# Edits to an 88-Residue Minibinder at a Mixed Greasy and Acidic Surface

## The site

A strand-rich surface where greasy side chains sit among acidic ones poses a double problem: a binder must cover the hydrophobic patches without leaving charges unpaired or setting like charges together. The target here was the ATP synthase epsilon chain from a Pelagibacteraceae bacterium, a small subunit of the enzyme that makes ATP. Every structure and every binding outcome below was computed from modelled complexes; none was measured.

Target sequence: MSESFNLEIISPENIIFKSDVIEVTIPAFEGLMSILKDHIPLVTFLRPGFIQVKTKDSSKKFYIEEGTVEFTNNQLLILSSSAKNLEYFKKDKINEMILDSKKEINNEEISDKERYILSYKIETLNEINL

Starting binder sequence: GKKVSRKRILKLLAKIMRELGGPPPEFSEDEIDDMSAEELLELFLESAESRGYPPEEERELAQDLIRFLRKVVRREAEEDEEDERRSQ

Predicted complex (target, then binder):
Amino acid sequence: MSESFNLEIISPENIIFKSDVIEVTIPAFEGLMSILKDHIPLVTFLRPGFIQVKTKDSSKKFYIEEGTVEFTNNQLLILSSSAKNLEYFKKDKINEMILDSKKEINNEEISDKERYILSYKIETLNEINL
Amino acid sequence: GKKVSRKRILKLLAKIMRELGGPPPEFSEDEIDDMSAEELLELFLESAESRGYPPEEERELAQDLIRFLRKVVRREAEEDEEDERRSQ
Repeated sequence: MSESFNLEIISPENIIFKSDVIEVTIPAFEGLMSILKDHIPLVTFLRPGFIQVKTKDSSKKFYIEEGTVEFTNNQLLILSSSAKNLEYFKKDKINEMILDSKKEINNEEISDKERYILSYKIETLNEINL
Repeated sequence: GKKVSRKRILKLLAKIMRELGGPPPEFSEDEIDDMSAEELLELFLESAESRGYPPEEERELAQDLIRFLRKVVRREAEEDEEDERRSQ
């Protein structure tokens, strides 16, 4: 009963997470999507949100602001410069990030797409620590 | 290995650029495999500029992947400098 596939979450500097996993939920541009073993080939991009990882024994959650995703041959690759393990985020830092994003969303020079991404980031960050 | 796989990142970049309608790469896979990360980054930047950037949405996503590659190049350069110091 092998229901696992390989996941790598990598940054330019190192491998953030590499393990066999059962399910990964990603905040794709199309919406939240779940990837399980034998999912069809996929290339997509990430908006701010959580990567939720279910392994045989545990669940892990990574905060991400952007990323590129490829799934093929039961190997899921996630490239991100911003991925962070949420176990180490302090409430004060999260509040600072929310305030900074609220300042950016009021900038008249940003595009409608950038404003949408920022609003989603603020919503996502407010859900941390629930 | 500790290092991010350049070959997989470059294949993903080429796939995205092909979906955006750019011309195919003029290099063989062997030539790409022999290039340093800095050479590959310069090639992709020159190629993107000569073709024009993709439509606004895809351009932003390609830029994120190019930024990722730039950071990989910088990290590899830092590791090479460290290895040279240890070899002295």

On the target, Ile10, Val43, Phe45, Leu77 and Leu79 supply greasy surface, Pro12 and Phe29 lie in or beside loops, and Glu8, Glu13, Glu30, Glu66 and Glu70 supply negative charge. The starting binder met this surface with its N-terminal loop, helix 1 and helix 4. Phe68 of the binder made the broadest contact, touching Ile10, Ser11, Pro12, Leu79 and Ser80. In each round, edits were made to the best design so far, called the template.

## Round 1: S5D + A14L + K15R + E57R

These edits fell in the N-terminal loop (5), helix 1 (14 and 15) and helix 4 (57). Binder Lys15 came only loosely near target Glu70; the other three old residues had no steady contact.

With S5D + A14L + K15R + E57R in place, binding was predicted to stay about level, and the template was kept. Arg15 formed a salt bridge with Glu70 and Arg57 lay against Phe29, while Asp5 and Leu14 touched nothing steadily. Position 15 was already positively charged, which may be why arginine changed little.

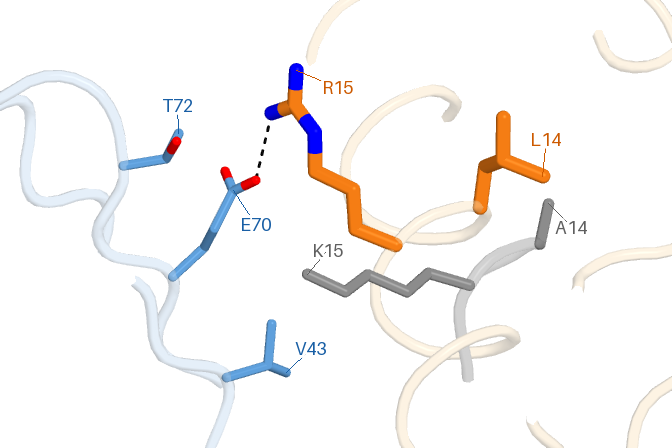
A14L and K15R beside target residues Val43, Glu70 and Thr72, with the old side chains in gray, the new in orange and the target in blue. Dashes in these pictures mark polar contacts in a single prediction; only those that persist from model to model count as bonds in the text.

## Round 2: I16V + V72Y

Ile16, in helix 1, made slight contact with target Thr68. Val72, in helix 4, rested on Pro12.

The binder bearing I16V + V72Y was predicted to engage the target about as tightly as the template did, so the template stood. Val16 lightly touched Val43, Phe45 and Thr68, and Tyr72 still covered Pro12. Binder Glu19 gained contact with Val43, while Val4 lost Pro12. Valine keeps the greasy character of isoleucine, which plausibly explains the tolerance at 16.

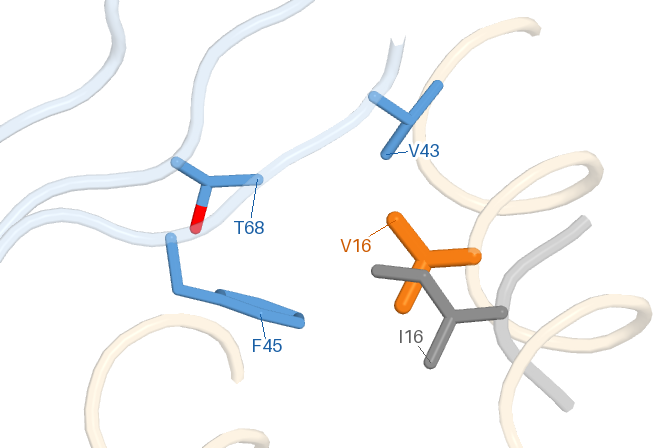
I16V beside target residues Val43, Phe45 and Thr68.

## Round 3: R8A + I16T

Both edits lay in helix 1. Binder Arg8 was lightly in contact with target Glu8 and Leu77, and Ile16 with Thr68.

Binding of the target by this binder after R8A + I16T was predicted to have deteriorated, and the template was unchanged. The model gave no trustworthy placement, so the new contacts are unknown. Alanine removes a positive charge near Glu8 and threonine is less greasy than isoleucine; either loss could have contributed.

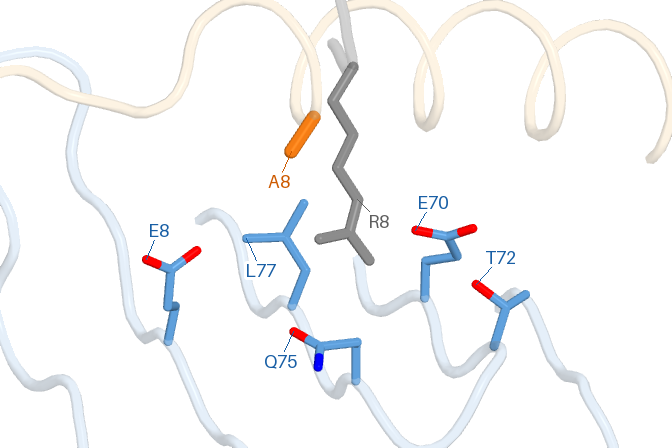
R8A beside target residues Glu8, Glu70, Thr72, Gln75 and Leu77.

## Round 4: R8W + F68Y + K71L

Arg8 again had its light contacts with Glu8 and Leu77. In helix 4, Phe68 covered its broad patch around Pro12 and Leu79, and Lys71 lay against Pro12.

With R8W + F68Y + K71L in place, binding was predicted to fall, and the template was retained. No reliable pose emerged to show why. Two positive charges were lost and a hydroxyl was added at a largely greasy contact, but the round cannot separate these effects.

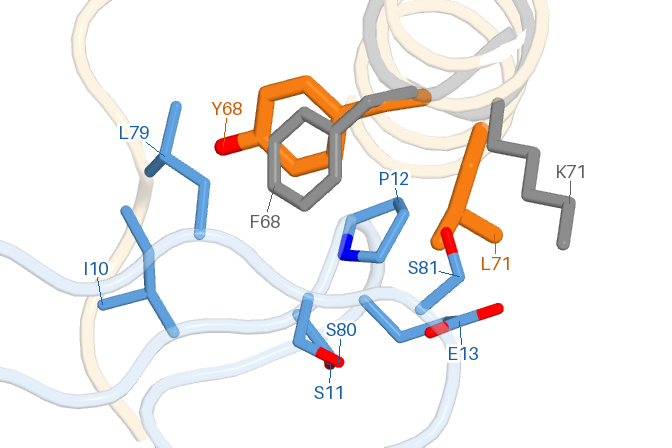
F68Y and K71L laid onto the earlier design's pose, with target residues Ile10, Ser11, Pro12, Glu13, Leu79, Ser80 and Ser81.

## Round 5: V4Q + L61A + F68K + V72I

Val4, in the loop, touched Ile10 and Pro12. In helix 4, Leu61 covered Phe45, Phe68 its broad patch, and Val72 Pro12.

The binder bearing these four edits was predicted to engage the target less tightly than the template did, which therefore remained in use. Its pose was too uncertain to read contacts from. Three of the edits shrank or polarized greasy side chains, a likely though unseparated cause.

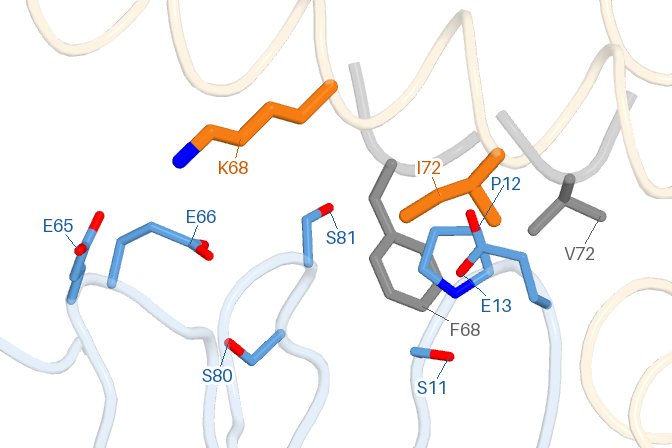
F68K and V72I laid onto the earlier design's pose, with target residues Ser11, Pro12, Glu13, Glu65, Glu66, Ser80 and Ser81.

## Round 6: K2E + L61V + D64T

Lys2, in the loop, had no steady contact. In helix 4, Leu61 covered Phe45, and Asp64 sat close to target Glu66, two negative charges together.

Binding of the target by this binder after K2E + L61V + D64T was predicted to have improved, and all three edits passed into the template. Glu2 packed on Ile15 and paired with it backbone to backbone, Val61 reached Thr44 as well as Phe45, and Thr64 settled on Gly67. Elsewhere, Leu12 gained Leu77, Lys15 gained a hydrogen bond to Thr72 and Ile16 gained Glu70, while Val4 lost Pro12. Relief of the clash between like charges at 64 is one plausible contributor.

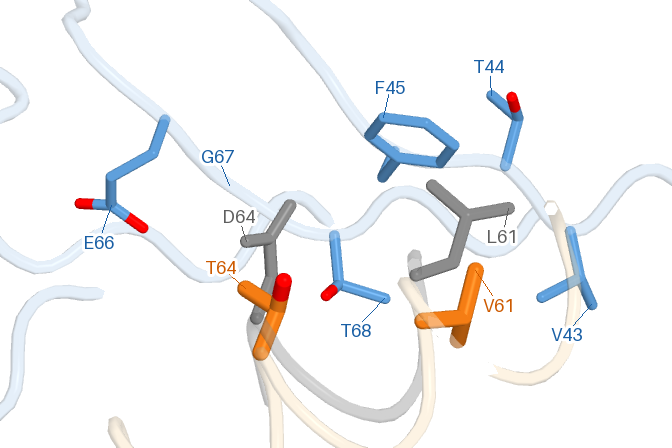
L61V and D64T, with the old binder laid onto the new pose, beside target residues Val43, Thr44, Phe45, Glu66, Gly67 and Thr68.

## Round 7: I16Y + L20I + V72I

In the updated template, Ile16 touched Thr68 and Glu70, Leu20 (also helix 1) touched Val43, and Val72 touched Pro12.

With I16Y + L20I + V72I in place, binding was predicted to fall, so the template did not change. Tyr16 moved to Val43, Ile20 had no steady contact, and Ile72 kept Pro12. The bulk of tyrosine may have displaced neighbouring contacts, though the three edits were not tested apart.

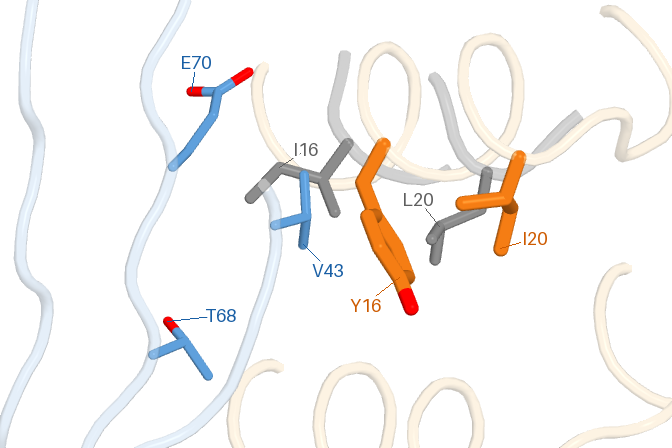
I16Y and L20I beside target residues Val43, Thr68 and Glu70.

## Round 8: K3S + T64Q

Lys3, in the loop, lay at the margin of target Glu13 and Asn14. Thr64 rested on Gly67.

The binder bearing K3S + T64Q was predicted to engage the target about as tightly as the template did, and the template carried on. Ser3 kept the same marginal contacts. Gln64 hydrogen-bonded to the backbone of Gly67 and to Thr68. Both residues at 64 are uncharged, consistent with a site that accepts either.

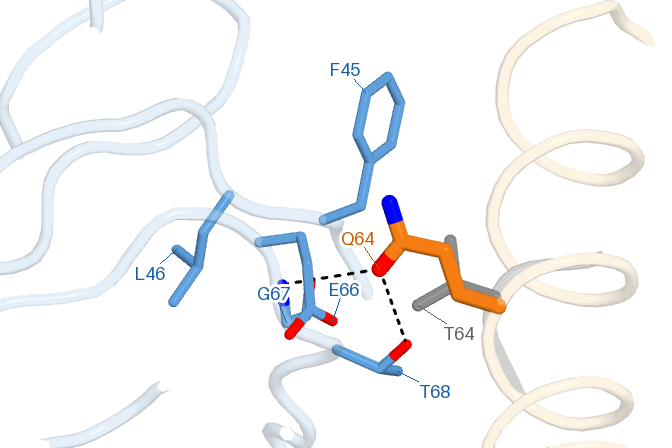
T64Q beside target residues Phe45, Leu46, Glu66, Gly67 and Thr68.

## Round 9: E2D + R8K + F68W + K71R

Glu2 held Ile15 through its backbone and side chain, and Arg8 now formed a salt bridge with target Glu8. Phe68 kept its broad patch, while Lys71 touched Pro12 and Ser81, with a hydrogen bond to the latter.

Binding of the target by this binder after these four edits was predicted to have deteriorated sharply, leaving the template as it was. The model could not place the variant with confidence. Charge was conserved at 2, 8 and 71, so the larger ring of Trp68 is a reasonable suspect, but no more than that.

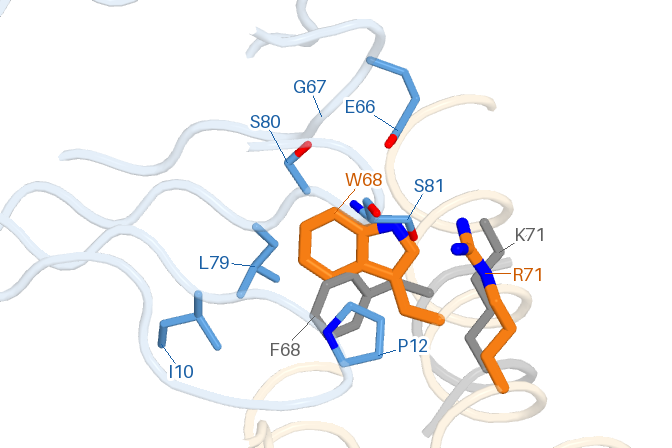
F68W and K71R laid onto the earlier design's pose, with target residues Ile10, Pro12, Glu66, Gly67, Leu79, Ser80 and Ser81.

## Round 10: R8Y + E19K + R75T + E78R

Arg8 held its salt bridge with target Glu8. Glu19, in helix 1, packed on Glu70 despite their matching charges. In helix 4, Arg75 packed on Glu13 and hydrogen-bonded to the backbone of Pro12, while Glu78 had no steady contact.

With R8Y + E19K + R75T + E78R in place, binding was predicted to rise, and the four edits joined the template. Tyr8 packed on Glu8 and hydrogen-bonded to it. Lys19 formed a salt bridge with Glu70 and also covered Val43. Thr75 and Arg78 had only slight contacts near Glu13. Several neighbours shifted too, with Ile9 gaining Pro12 and Val4 losing Ile10. Turning a repulsive pair at 19 into an attractive one probably helped.

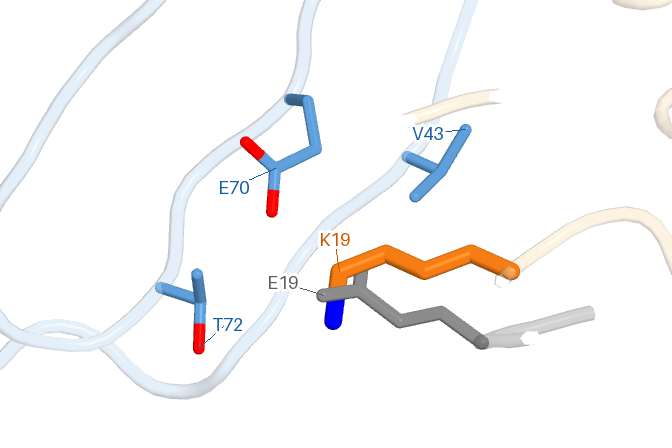
E19K beside target residues Val43, Glu70 and Thr72.

## Round 11: E2K + Y8F

Glu2 retained its backbone pairing with Ile15, and Tyr8 its packing and hydrogen bond with target Glu8.

The binder bearing E2K + Y8F was predicted to engage the target far less tightly than the template did, and neither edit was kept. No dependable pose was available. Phenylalanine lacks the hydroxyl needed for tyrosine's hydrogen bond, but E2K could equally have mattered.

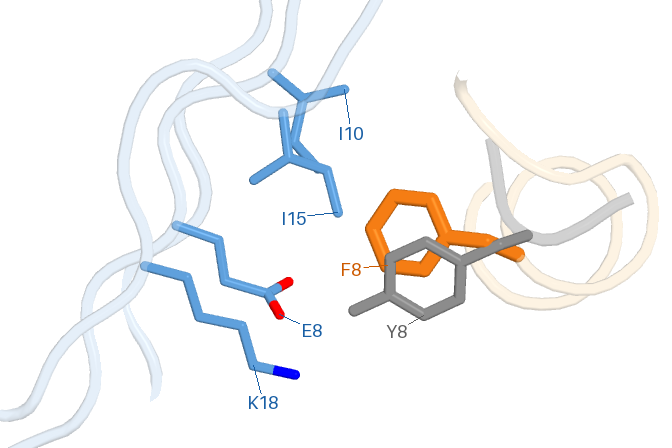
Y8F beside target residues Glu8, Ile10, Ile15 and Lys18.

## Round 12: K3E + Y8I

Lys3 was at the edge of Glu13 and Asn14, and Tyr8 held target Glu8 as before.

Binding of the target by this binder after K3E + Y8I was predicted to have deteriorated greatly, and the template was preserved. Contacts could not be read with any confidence. Glu3 would bring negative charge towards Glu13, and isoleucine cannot make tyrosine's side-chain hydrogen bond; the two effects remain entangled.

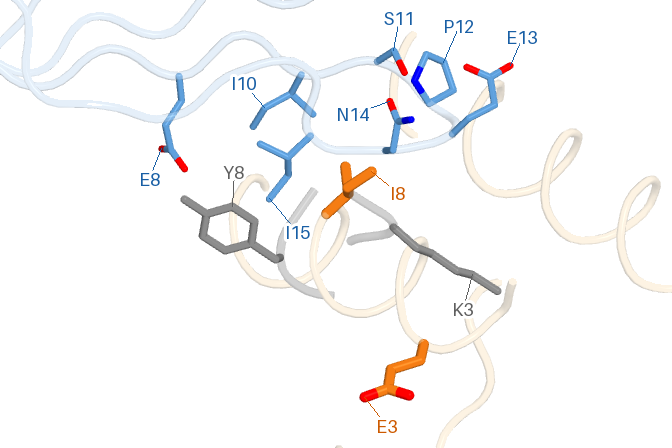
K3E and Y8I beside target residues Glu8, Ile10, Ser11, Pro12, Glu13, Asn14 and Ile15.

## Round 13: I9L + E60G

Ile9, in helix 1, packed on Pro12. Glu60, in helix 4, packed on Phe45 and formed a salt bridge with target Lys113.

With I9L + E60G in place, binding was predicted to rise, and both edits entered the template. Leu9 kept Pro12, whereas Gly60 only grazed Phe45 and the salt bridge was gone. Val4 regained Ile10 and Glu56 gained Phe29. These small gains do not clearly explain the result, given the lost charge pair.

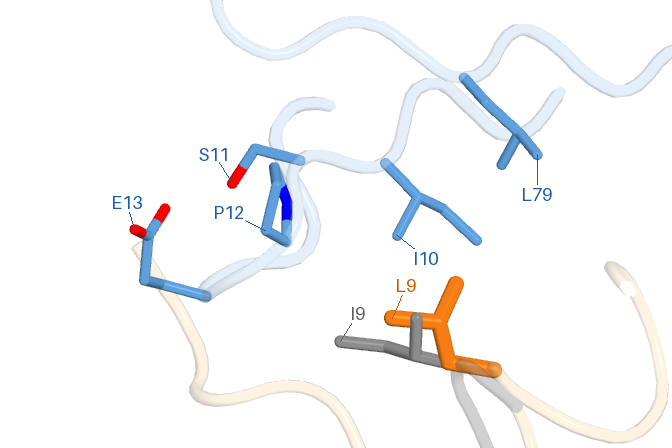
I9L beside target residues Ile10, Ser11, Pro12, Glu13 and Leu79.

## Round 14: K11R + L20I

Both edits were in helix 1. Lys11 had no steady contact, and Leu20 made a slight one with Val43.

The binder bearing K11R + L20I was predicted to engage the target more tightly than the template did, and it became the new template. Arg11 still touched nothing steadily and Ile20 still met Val43 only lightly. The contacts offer no explanation.

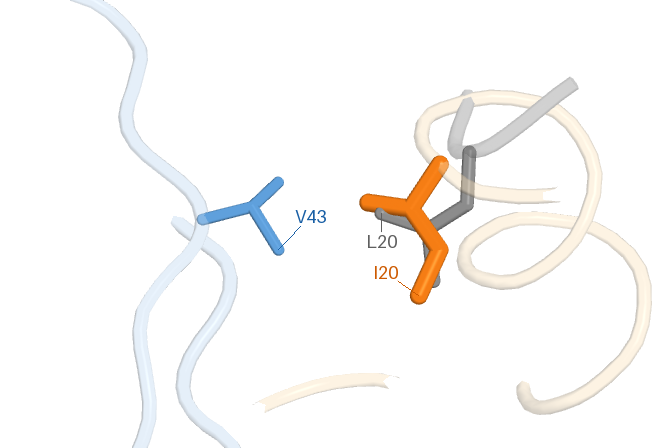
L20I beside target residue Val43.

## Round 15: L9K + E57M + Q63N + F68M

Leu9 packed on Pro12. In helix 4, Glu57 packed on Phe29 and hydrogen-bonded to Thr44 despite lying near Glu30, Gln63 was marginally near Lys113, and Phe68 covered Ser11, Pro12, Leu79 and Ser80.

Binding of the target by this binder after these four edits was predicted to have deteriorated severely, so the template was left alone. The pose was not reliable. Lys9 puts a charge where a greasy side chain had met proline, and Met68 gives up the aromatic ring; either may have hurt.

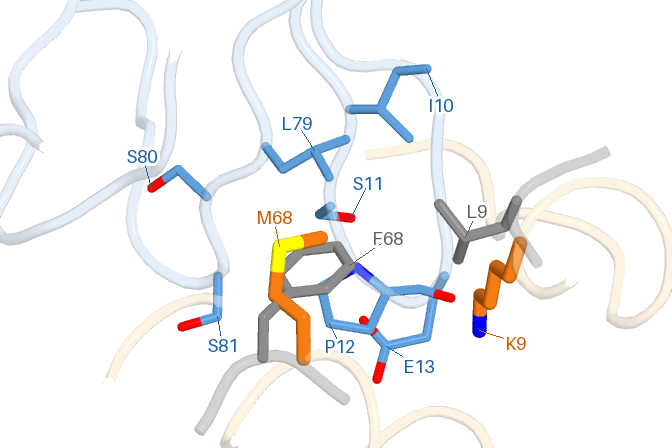
L9K and F68M laid onto the earlier design's pose, with target residues Ile10, Ser11, Pro12, Glu13, Leu79, Ser80 and Ser81.

## Round 16: E2D + V61A

Glu2 kept its backbone pairing with Ile15, and Val61 covered Val43, Thr44 and Phe45.

With E2D + V61A in place, binding was predicted to fall steeply, and the template stayed. Asp2 preserved the backbone pairing, but Ala61 touched only Phe45. Glu56 lost Phe29, and Glu57 lost its hydrogen bond to Thr44. Alanine's smaller surface probably accounts for some of the loss.

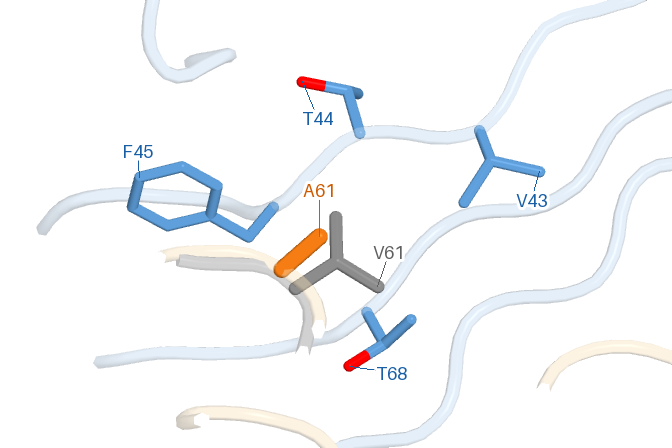
V61A beside target residues Val43, Thr44, Phe45 and Thr68.

## The final design

The best design was the one formed in round 14, predicted to bind far better than the starting binder, with a confidently modelled interface.

Final binder sequence: GEKVSRKYLLRLLAKIMRKIGGPPPEFSEDEIDDMSAEELLELFLESAESRGYPPEEERGVAQTLIRFLRKVVRTEAREDEEDERRSQ

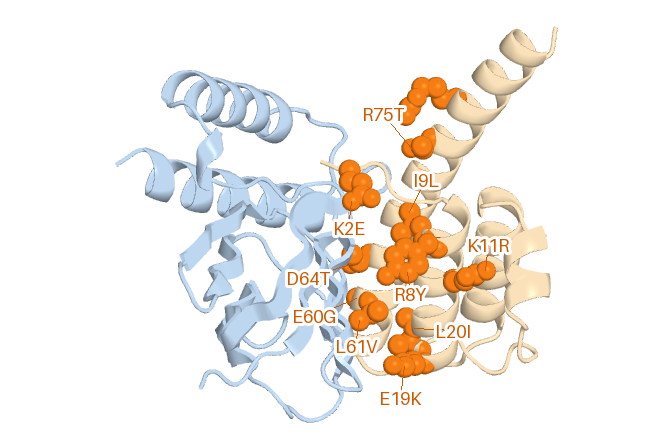
The whole final complex, with the target in pale blue, the binder in pale orange and the side chains that differ from the start as orange spheres.

## What this target wants from a binder

The predictions favor a greasy core flanked by matched charges. In helix 4, position 68 carried the broadest contact, over Pro12 and Leu79, and phenylalanine was the residue kept; tyrosine, lysine, tryptophan and methionine all appeared in weaker designs, though always with other edits. Position 61 favored a branched, greasy valine against Val43, Thr44 and Phe45, and alanine there accompanied losses twice. Position 64 suited an uncharged polar residue, threonine or glutamine, beside Gly67 and near Glu66.

In helix 1, positions 15 and 19 favored positive charge facing Glu70. Position 8 favored tyrosine against target Glu8; alanine, tryptophan, lysine, phenylalanine and isoleucine all fell in losing combinations. Position 9 favored a greasy residue on Pro12, and position 16 isoleucine or valine rather than threonine or tyrosine, again with the edits bundled. In the loop, glutamate at position 2 accompanied a gain, while aspartate and lysine appeared only in losing sets.

The predictions advise against placing acidic side chains near Glu13, Glu66 or Glu70, and against putting charge into the greasy contacts at 9 and 68. They do not insist on a salt bridge to Lys113, since a better design lacked it. Position 20 stays unresolved: isoleucine appeared in both a weaker and a stronger design.